The helical surface of archaeal cytidylate kinase considered here posed a problem of mixed chemistry. Aspartates and glutamates lay beside arginines and patches of nonpolar side chains, so a binder had to accommodate both signs of charge while displacing water from the surface. The binder was a nanobody (VHH), examined as a ranked series of variants.

Target sequence: MLVAISGLPGSGTTTAGRLLADALGWEFQSSGELFRSMADARGVSLAEFGALAENDERIDRELDDRAVTLMRGGGGLVMEGRLAGWMAFRNAFGEARVWLESDAATRARRVADRDGGSASEQQATMAVRETSEAARYLDYYNIDIGSREPYTLLIDSGALAPDAIVARIRGAL

Starting nanobody: QLQLVESGGGLVQAGGSMRLSCAASRNISRSFMGWHRQAPGKQRELVAKIYRDSTYYADSVKGRFTISRDNTKNTVYLQMNSLKVEDTAVYYCAAVANPDGDVYWGQGTQVTVSS

Backbone model:
């Protein structure tokens, strides 16, 4: 059983995903945690693994393949990540595939409040990151990350508290 | 850790040309790279970007600016032709590290276009 949760940075996907997993008694996995797990499996530090990834695009592909393998598993899982919904969709996985929508200004303010810097600087950095991810996903997988086709549920995360988001997702299961 | 150092900025007359360089501290051959600029009192805006063999330009610079990359020197260039006063800004180089998407910025180089 699987719920996939995706959204742009600052959309609240990690918070909602952890709360949902807790409410269901399921496991929670993020792309970041999966990357750390891959580093551990190789016996290298996270910094060393990051440096390897910079020079080897196969590590990017392996991360995404590992995510699909976990999604195929038989246990309850909430998977959070930019490609989680797309990978679930293409493999016909997921009791729900959720996109959390939030406007750029709200997301930039949330990131600045959490990580520091001005909202303007964070908005510029987030735009660069989002553009880069879009180009990479189109290049690697022929995925238009801006398409909402994969998602069974679109939720306005700027308008709802995390508990309300979780209730909405549970109601669709 | 990726460091980016911009150079090549300065004062130029309208209609003139200038080339900016962005030297990276390590291999950038697979990196998403871009040039941004920030005029006084304005937000930083995209100018040009390059990923693998694909390039993109903002409408305001299309046909006048060219982004290119020399992977043997770990350097990205911005060739700016037919410069206008409105091109005056601090120009920043950006790079995105794989696979986590961390974004690195240079310190910026000033470009001033006089009429």
């Amino acid at each position: 059983m699987l719920v996939a949760i995706s959204g742009l940075p600052g959309s609240g996907t990690t918070t909602a995903g952890r709360l949902l997993a807790d409410a269901l008694g399921w496991e929670f996995q993020s792309s970041g945690e999966l990357f750390r797990s891959m580093a551990d499996a190789r016996g290298v530090s996270l910094a060393e693994f990051g440096a390897l990834a910079e020079n080897d695009e196969r590590i990017d592909r392996e991360l995404d393949d590992r995510a699909v393998t976990l999604m195929r598993g038989g246990g309850g899982l909430v998977m959070e990540g930019r490609l989680a919904g797309w990978m679930a969709f293409r493999n016909a996985f997921g009791e729900a595939r959720v996109w959390l929508e939030s406007d750029a200004a709200t997301r930039a303010r949330r990131v600045a409040d959490r990580d520091g810097g001005s909202a303007s600087e964070q908005q510029a950095t987030m735009a660069v990151r989002e553009t880069s991810e879009a180009a990479r996903y189109l290049d690697y997988y022929n995925i238009d990350i801006g398409s909402r086709e994969p998602y069974t549920l679109l939720i306005d995360s700027g308008a709802l508290a995390p508990d309300a988001i979780v209730a909405r997702i549970r109601g669709a299961l | 850790q990726l460091q980016l150092v911009e150079s090549g900025g300065g004062l130029v007359q309208a209609g003139g040309s200038m080339r900016l360089s962005c030297a990276a501290s390590r291999n950038i051959s697979r990196s998403f790279m871009g040039w941004h600029r920030q005029a006084p009192g304005k937000q930083r805006e995209l100018v040009a970007k390059i990923y693998r063999d694909s390039t993109y330009y903002a409408d305001s610079v299309k046909g006048r600016f060219t982004i290119s990359r020399d992977n043997t020197k770990n350097t990205v260039y911005l060739q700016m032709n037919s410069l206008k006063v409105e091109d005056t800004a601090v120009y920043y180089c950006a790079a995105v590290a794989n696979p986590d998407g961390d974004v690195y910025w240079g310190q910026g180089t000033q470009v001033t276009v006089s009429s």

All structures and binding outcomes below came from computation, and none from experiment. Residues were numbered sequentially along each chain, without an antibody numbering scheme. Each step was made on the best design so far, termed the incumbent.

## Step 1: D100->T

Binder D100, in CDR3, hydrogen-bonded through its backbone to target R129. The predicted effect of D100->T was stronger binding, and the variant became the incumbent. Threonine kept that bond and packed against target F35, while contacts shifted elsewhere, including a new salt bridge from binder R26 to target E54. A neutral, methyl-bearing side chain probably suited the aromatic neighbour better than a carboxylate.

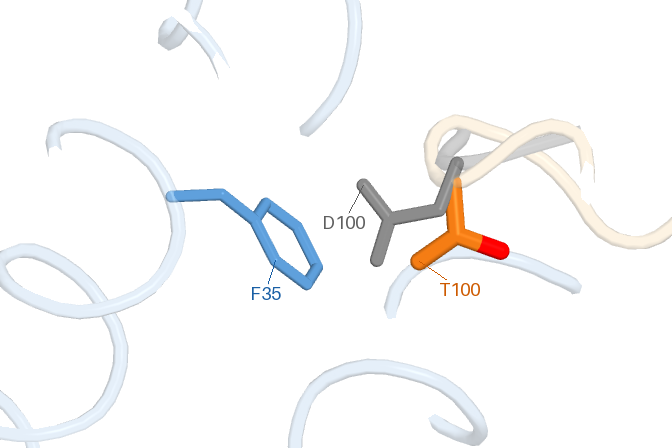
D100->T beside target F35, with the old side chain in gray, the new one in orange and the target in blue. In every panel, a dashed line is a polar contact in that particular model; the text follows the consensus of the predictions, so the two can differ.

## Step 2: R30->E

In the incumbent's model, R30 of CDR1 rested against target N55. Introducing R30->E impaired predicted binding, and the substitution was dropped. Glutamate still reached N55, but binder Y51 and R52 lost interactions with target D139. The added negative charge was plausibly repelled by the target's acidic stretch of E54, D56, E57 and D60.

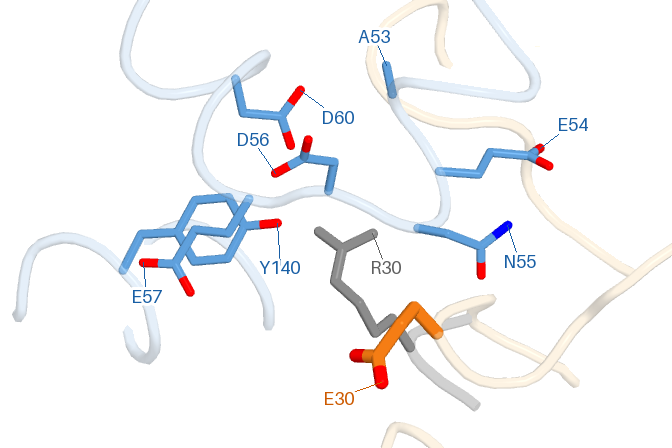
R30->E with target E54, N55, D56, E57 and D60.

## Step 3: N98->D

N98 in CDR3 packed against target R136 and hydrogen-bonded to it. Next to the incumbent, the N98->D variant was predicted to bind worse and was set aside. Aspartate formed a salt bridge with R136 but also lay close to target D60. That repulsion, with the cost of desolvating a charge, may have outweighed the new pairing.

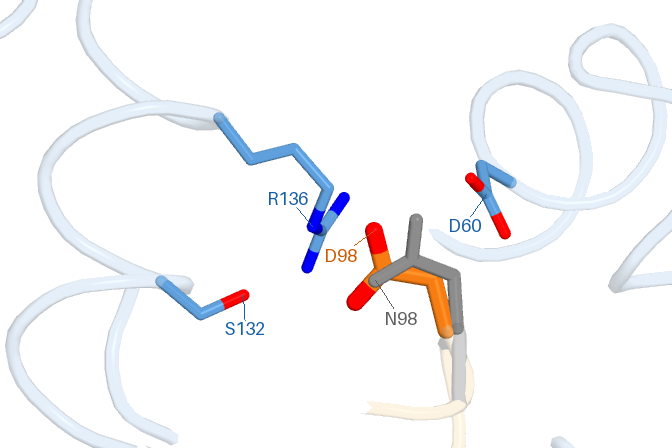
N98->D with target D60, S132 and R136.

## Step 4: Y56->D

Binder Y56, in CDR2, had no persistent contact with the target. The computed effect of Y56->D was stronger binding, and it was carried forward alongside D100->T. The aspartate made no lasting contact either, so the contacts did not explain the gain.

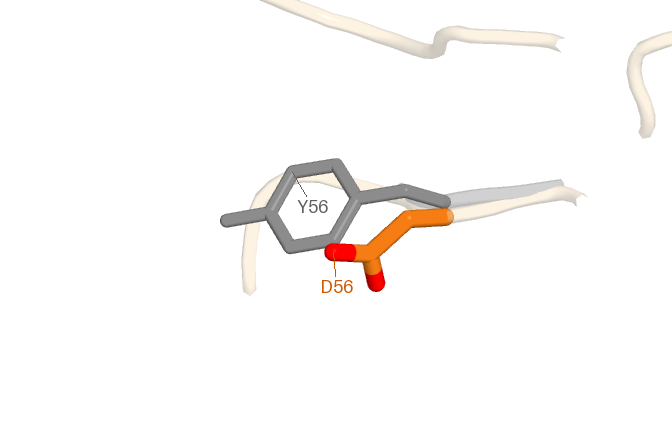
Binder Y56->D, with no target residue near enough to be drawn.

## Step 5: Y51->D

Y51 in CDR2 lay across target A135, R136 and D139 and hydrogen-bonded to D139. Swapped into the incumbent, Y51->D weakened modelled binding and was not kept. Aspartate only grazed A135, and binder F32 lost its contact with that residue. The shorter side chain probably gave up useful ring packing, and its charge was a poor match for D139.

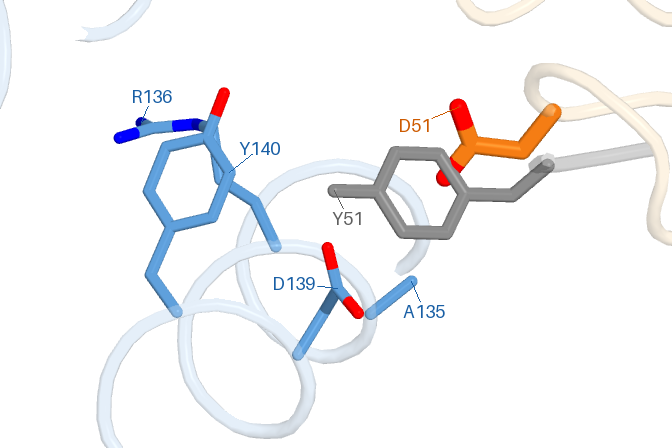
Y51->D with target A135, R136, D139 and Y140.

## Step 6: F32->V and P99->H

F32 in CDR1 covered target T131, S132 and A135, while P99 in CDR3 nestled against target F35, A53, D60 and L63. With F32->V and P99->H, the variant was predicted to bind far worse than the incumbent and was rejected. Valine retained only S132. Histidine hydrogen-bonded to D60 but lost L63, and binder T100 parted from F35. Packing appeared to suffer at both sites, although this step could not apportion the loss.

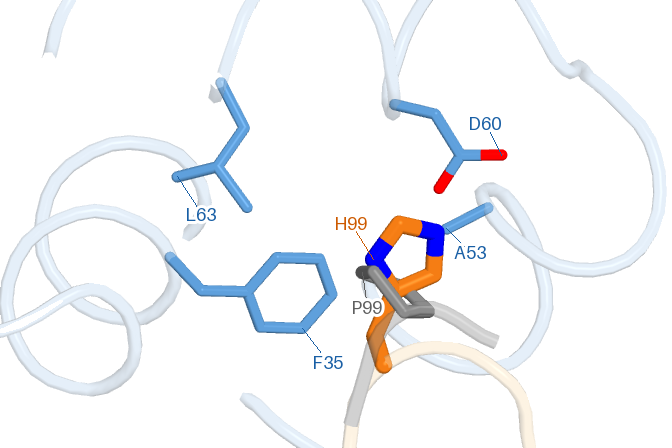
P99->H with target F35, A53, D60 and L63.

## Step 7: R30->N and G101->W

Binder R30 now hydrogen-bonded to target Y140 and the backbone of A53 and E54, and touched E57. The backbone of G101, in CDR3, bonded to target R129. The expected effect of R30->N with G101->W was much weaker binding, so the incumbent stood.

Asparagine kept the E54 bond and made a backbone bond to target R136. Tryptophan spread over target R129, S132, E133, R136 and Y137, while binder P99 lost target D60 and binder T100 lost its bond to R129. The bulky ring may have displaced CDR3, but neither substitution was tested alone.

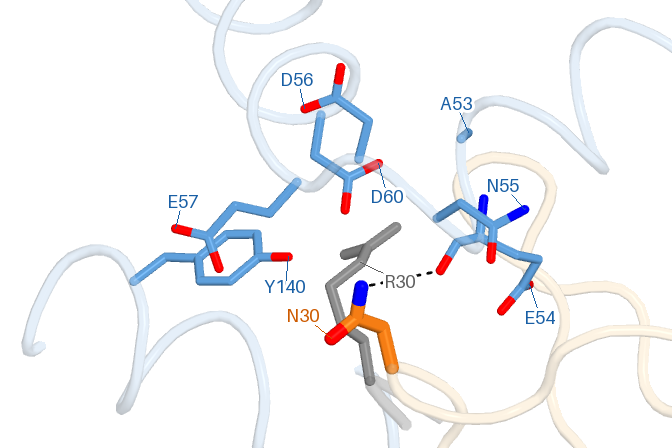
R30->N with target A53, E54, E57, D60 and Y140.

## Step 8: R30->M

This substitution replaced the same binder arginine, with its hydrogen bonds to target A53, E54 and Y140. Placed in the incumbent, R30->M left predicted binding about the same and was not adopted. Methionine merely brushed target N55. The arginine's polar contacts therefore seemed dispensable, suggesting that the earlier glutamate had been penalized for its negative charge.

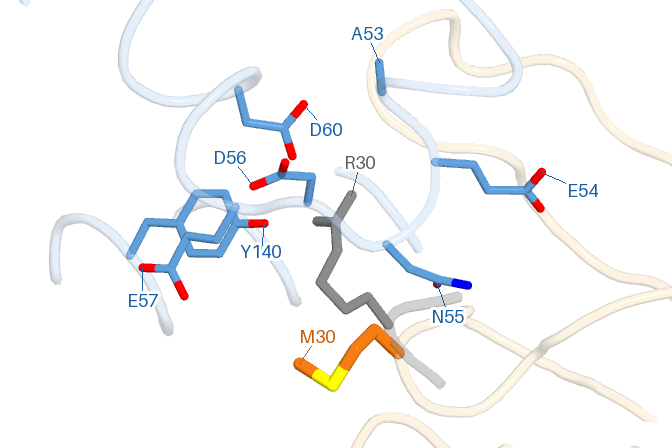
R30->M with target A53, E54, N55, E57 and Y140.

## Step 9: V96->K

V96 in CDR3 sat against target V128 and S132. Relative to the incumbent, the V96->K variant was predicted to bind far worse and was discarded. It could not be placed reliably on the target, so its contacts were unknown. A long, charged side chain was presumably hard to accommodate where a compact nonpolar one had packed.

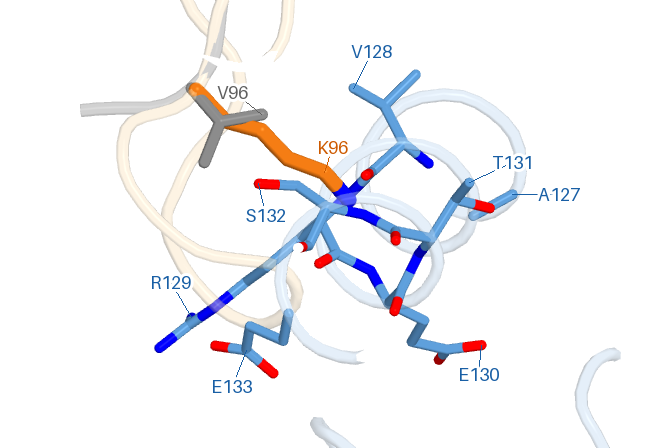
V96->K laid onto the earlier design's pose, with target residues A127 through E133.

## Step 10: A97->G

A97 in CDR3 made only glancing contact with target E54. After A97->G, computed binding was neither clearly stronger nor weaker, and the incumbent was retained. Glycine touched E54 just as lightly, suggesting that the methyl group contributed little.

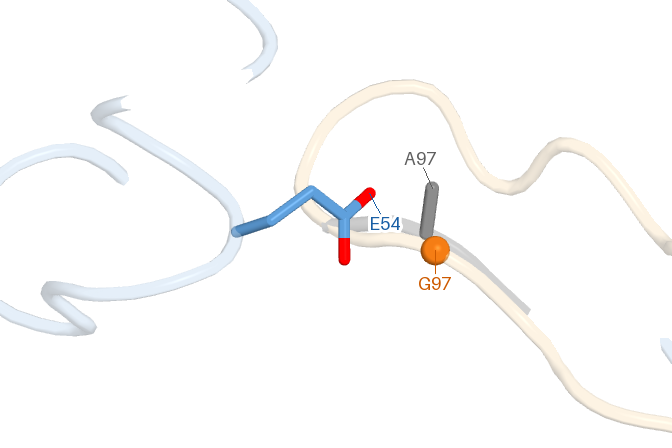
A97->G beside target E54.

## Step 11: R26->L and F32->Y

In CDR1, R26 touched target A51, and F32 lay on target T131, S132 and A135. Introduced together, R26->L and F32->Y did not appreciably alter predicted binding, and the pair was not kept. Leucine had no stable contact. Tyrosine exchanged A135 for target V128, which binder A94 also reached. Both substitutions appeared tolerable, although opposing effects could have cancelled.

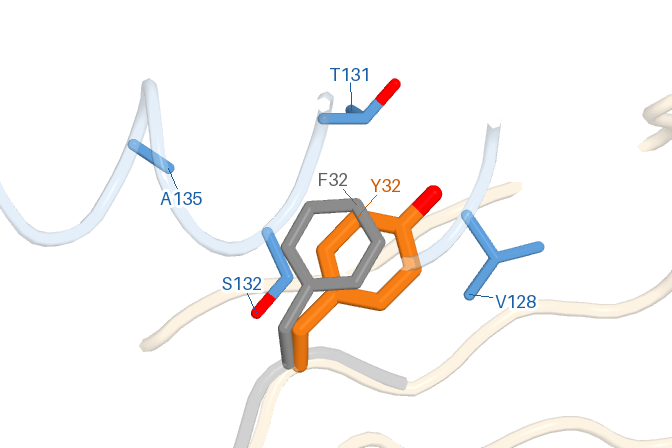
F32->Y with target V128, T131, S132 and A135.

## Step 12: F32->G

F32->G removed the binder ring that covered target T131, S132 and A135. Compared with the incumbent, this variant bound worse in the prediction and was dropped. Glycine scarcely reached S132, and a new contact between binder V96 and target R129 did not compensate. Lost packing was the likely cause, perhaps compounded by a more flexible backbone.

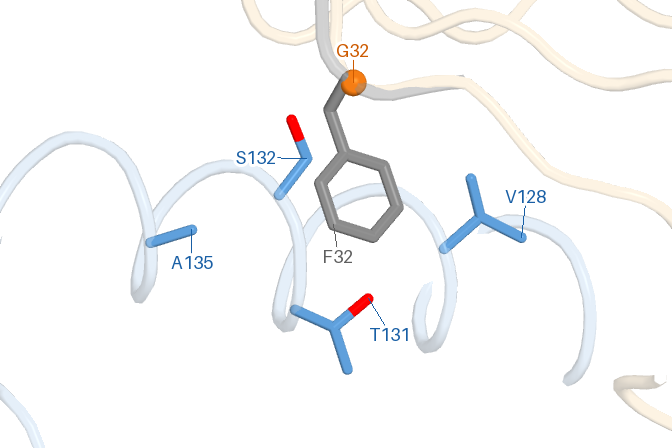
F32->G with target V128, T131, S132 and A135.

## Step 13: V96->Y

Binder V96, packed against target V128 and S132, was next replaced by an aromatic residue. The modelled effect of V96->Y was weaker binding, so valine stayed. Tyrosine contacted target R129, S132 and E133 and hydrogen-bonded to E133, but it left V128, and binder T100 lost its backbone bond to R129. As with lysine, the side chain was probably too large for a close fit.

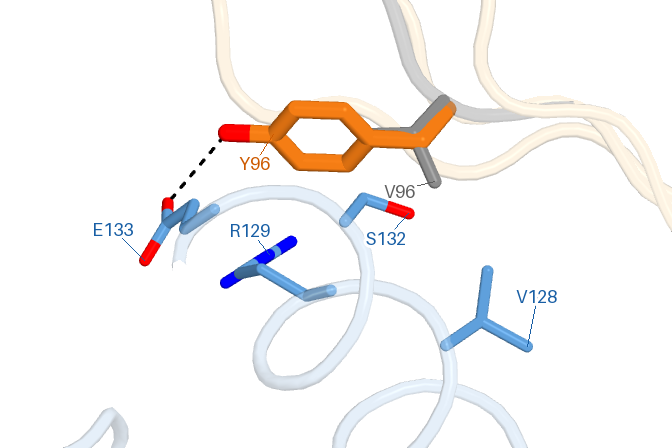
V96->Y with target V128, R129, S132 and E133.

## Step 14: F32->V

Here F32->V alone replaced the binder ring lying on target T131, S132 and A135. Swapped into the incumbent, it impaired predicted binding and was rejected. Valine reached only S132, and binder Y51 lost its packing against target R136. Nonpolar character without a ring's reach appeared insufficient. The loss was smaller than in step 6, implying that P99->H had added to the damage there.

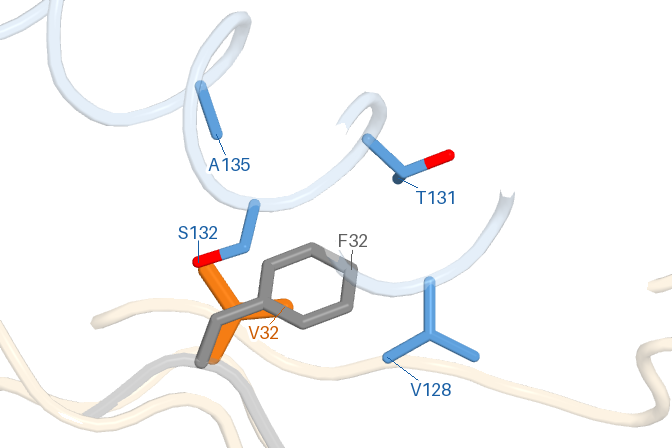
F32->V with target V128, T131, S132 and A135.

## Step 15: N27->Q and K49->T

N27 in CDR1 skimmed target E54 and N55, and K49 in CDR2 leaned on target T131. The variant carrying N27->Q and K49->T was predicted to bind about as well as the incumbent, which remained in place. Glutamine packed against N55 and hydrogen-bonded to it, whereas threonine lost T131 and binder P99 lost target D60. These changes may have been minor or may have offset each other.

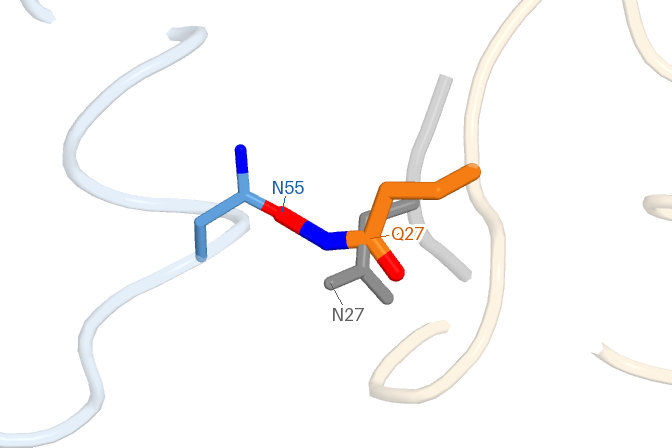
N27->Q beside target N55.

## Step 16: F32->V and N98->F

Binder F32 contacted target T131, S132 and A135, while binder N98 hydrogen-bonded to target R136 and, through its backbone, to E54. The expected result of F32->V with N98->F was weaker binding, and neither was retained. Valine again held only S132, and the new phenylalanine lay against target S132, E133 and R136. Binder K49, P99 and W105 each lost packing. F32->V was already unfavorable alone, so the result showed only that N98->F did not rescue it.

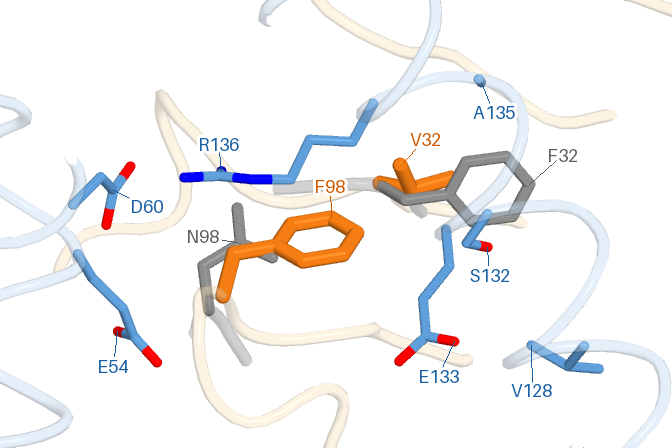
N98->F and F32->V with target E54, D60, V128, S132, E133, A135 and R136.

## Step 17: T100->A and V103->P

In CDR3, T100 touched target F35 and made a backbone bond to R129, while V103 rested on target T125, V128 and R129. Built into the incumbent, T100->A and V103->P reduced computed binding and were discarded. Alanine kept F35 and proline kept T125 and V128, but both lost R129. Binder P99 also shifted from target F35 and L63 toward R136. The loop had probably been reshaped, though neither substitution could be singled out.

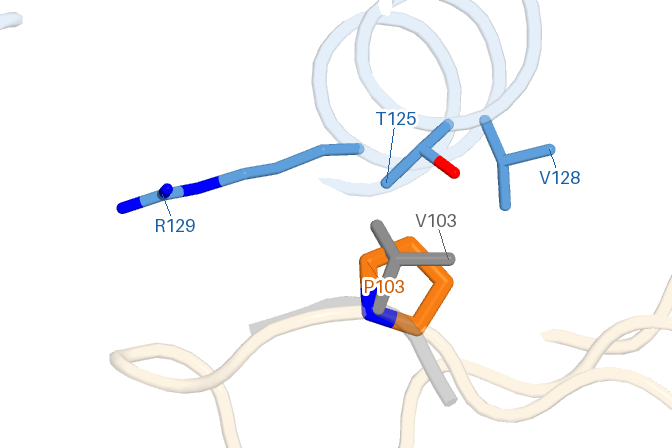
V103->P with target T125, V128 and R129.

## Step 18: F32->Y and G101->D

Binder F32 lay on target T131, S132 and A135, and binder G101 offered only a backbone bond to target R129. Next to the incumbent, the variant with F32->Y and G101->D was predicted to bind better, and it became the new incumbent.

Tyrosine again traded A135 for target V128, which binder A94 also contacted. Aspartate kept the backbone bond, packed against target R129 and E133, and formed a salt bridge with target R136. Against this, it lay near the like charge of E133, and binder T100 lost its bond to R129. Because F32->Y had brought no gain alongside R26->L, the salt bridge was a plausible source of the improvement, but no variant isolated it.

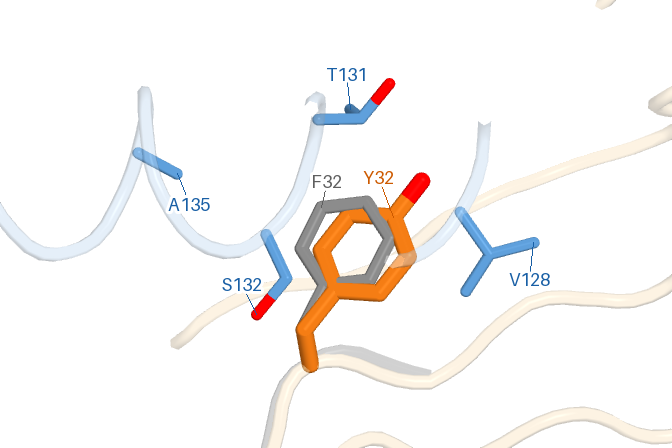
F32->Y with target V128, T131, S132 and A135.

## The resulting interface

The best design overall carried F32->Y, Y56->D, D100->T and G101->D. It was predicted to bind far better than the starting nanobody, and its interface was modelled with confidence.

Final sequence: QLQLVESGGGLVQAGGSMRLSCAASRNISRSYMGWHRQAPGKQRELVAKIYRDSTDYADSVKGRFTISRDNTKNTVYLQMNSLKVEDTAVYYCAAVANPTDDVYWGQGTQVTVSS

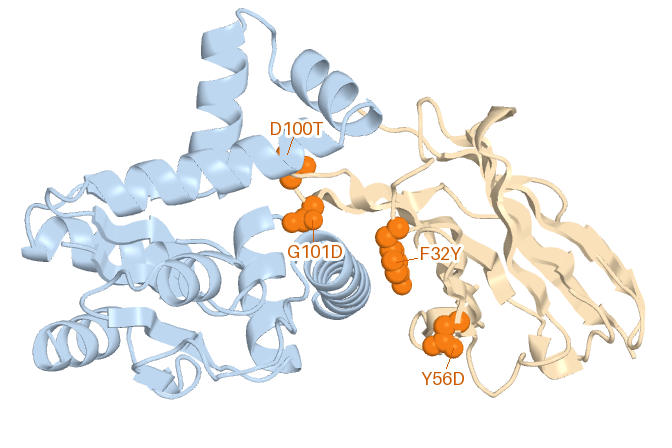
The whole final complex, with the target in pale blue, the binder in pale orange and the side chains that differ from the start as orange spheres.

The predictions favored close packing along the target helix from A124 to D139. This called for an aromatic residue at binder position 32, a tyrosine at 51 reaching target D139, and a compact nonpolar valine at 96. Binder H36, A94, V103 and W105 added packing around target V128, although their individual contributions were not tested. Against target F35, the preferred CDR3 residues were proline at 99 and a neutral threonine at 100.

The preferred charge depended on the immediate neighbours. Target R136 was best served by a neutral asparagine at binder position 98, where an acid came close to target D60, while the best design paired R136 with an aspartate at binder position 101. Aspartate was also favored at binder position 56, for no reason visible in the contacts. Binder position 30 accepted arginine or methionine, and 97 accepted alanine or glycine.

On the binder, the predictions argued against acids at 30, 51 and 98, small side chains at 32, and long or bulky ones at 96. Histidine at 99, tryptophan at 101 and proline at 103 also warranted caution, although each appeared only within an unfavorable pair.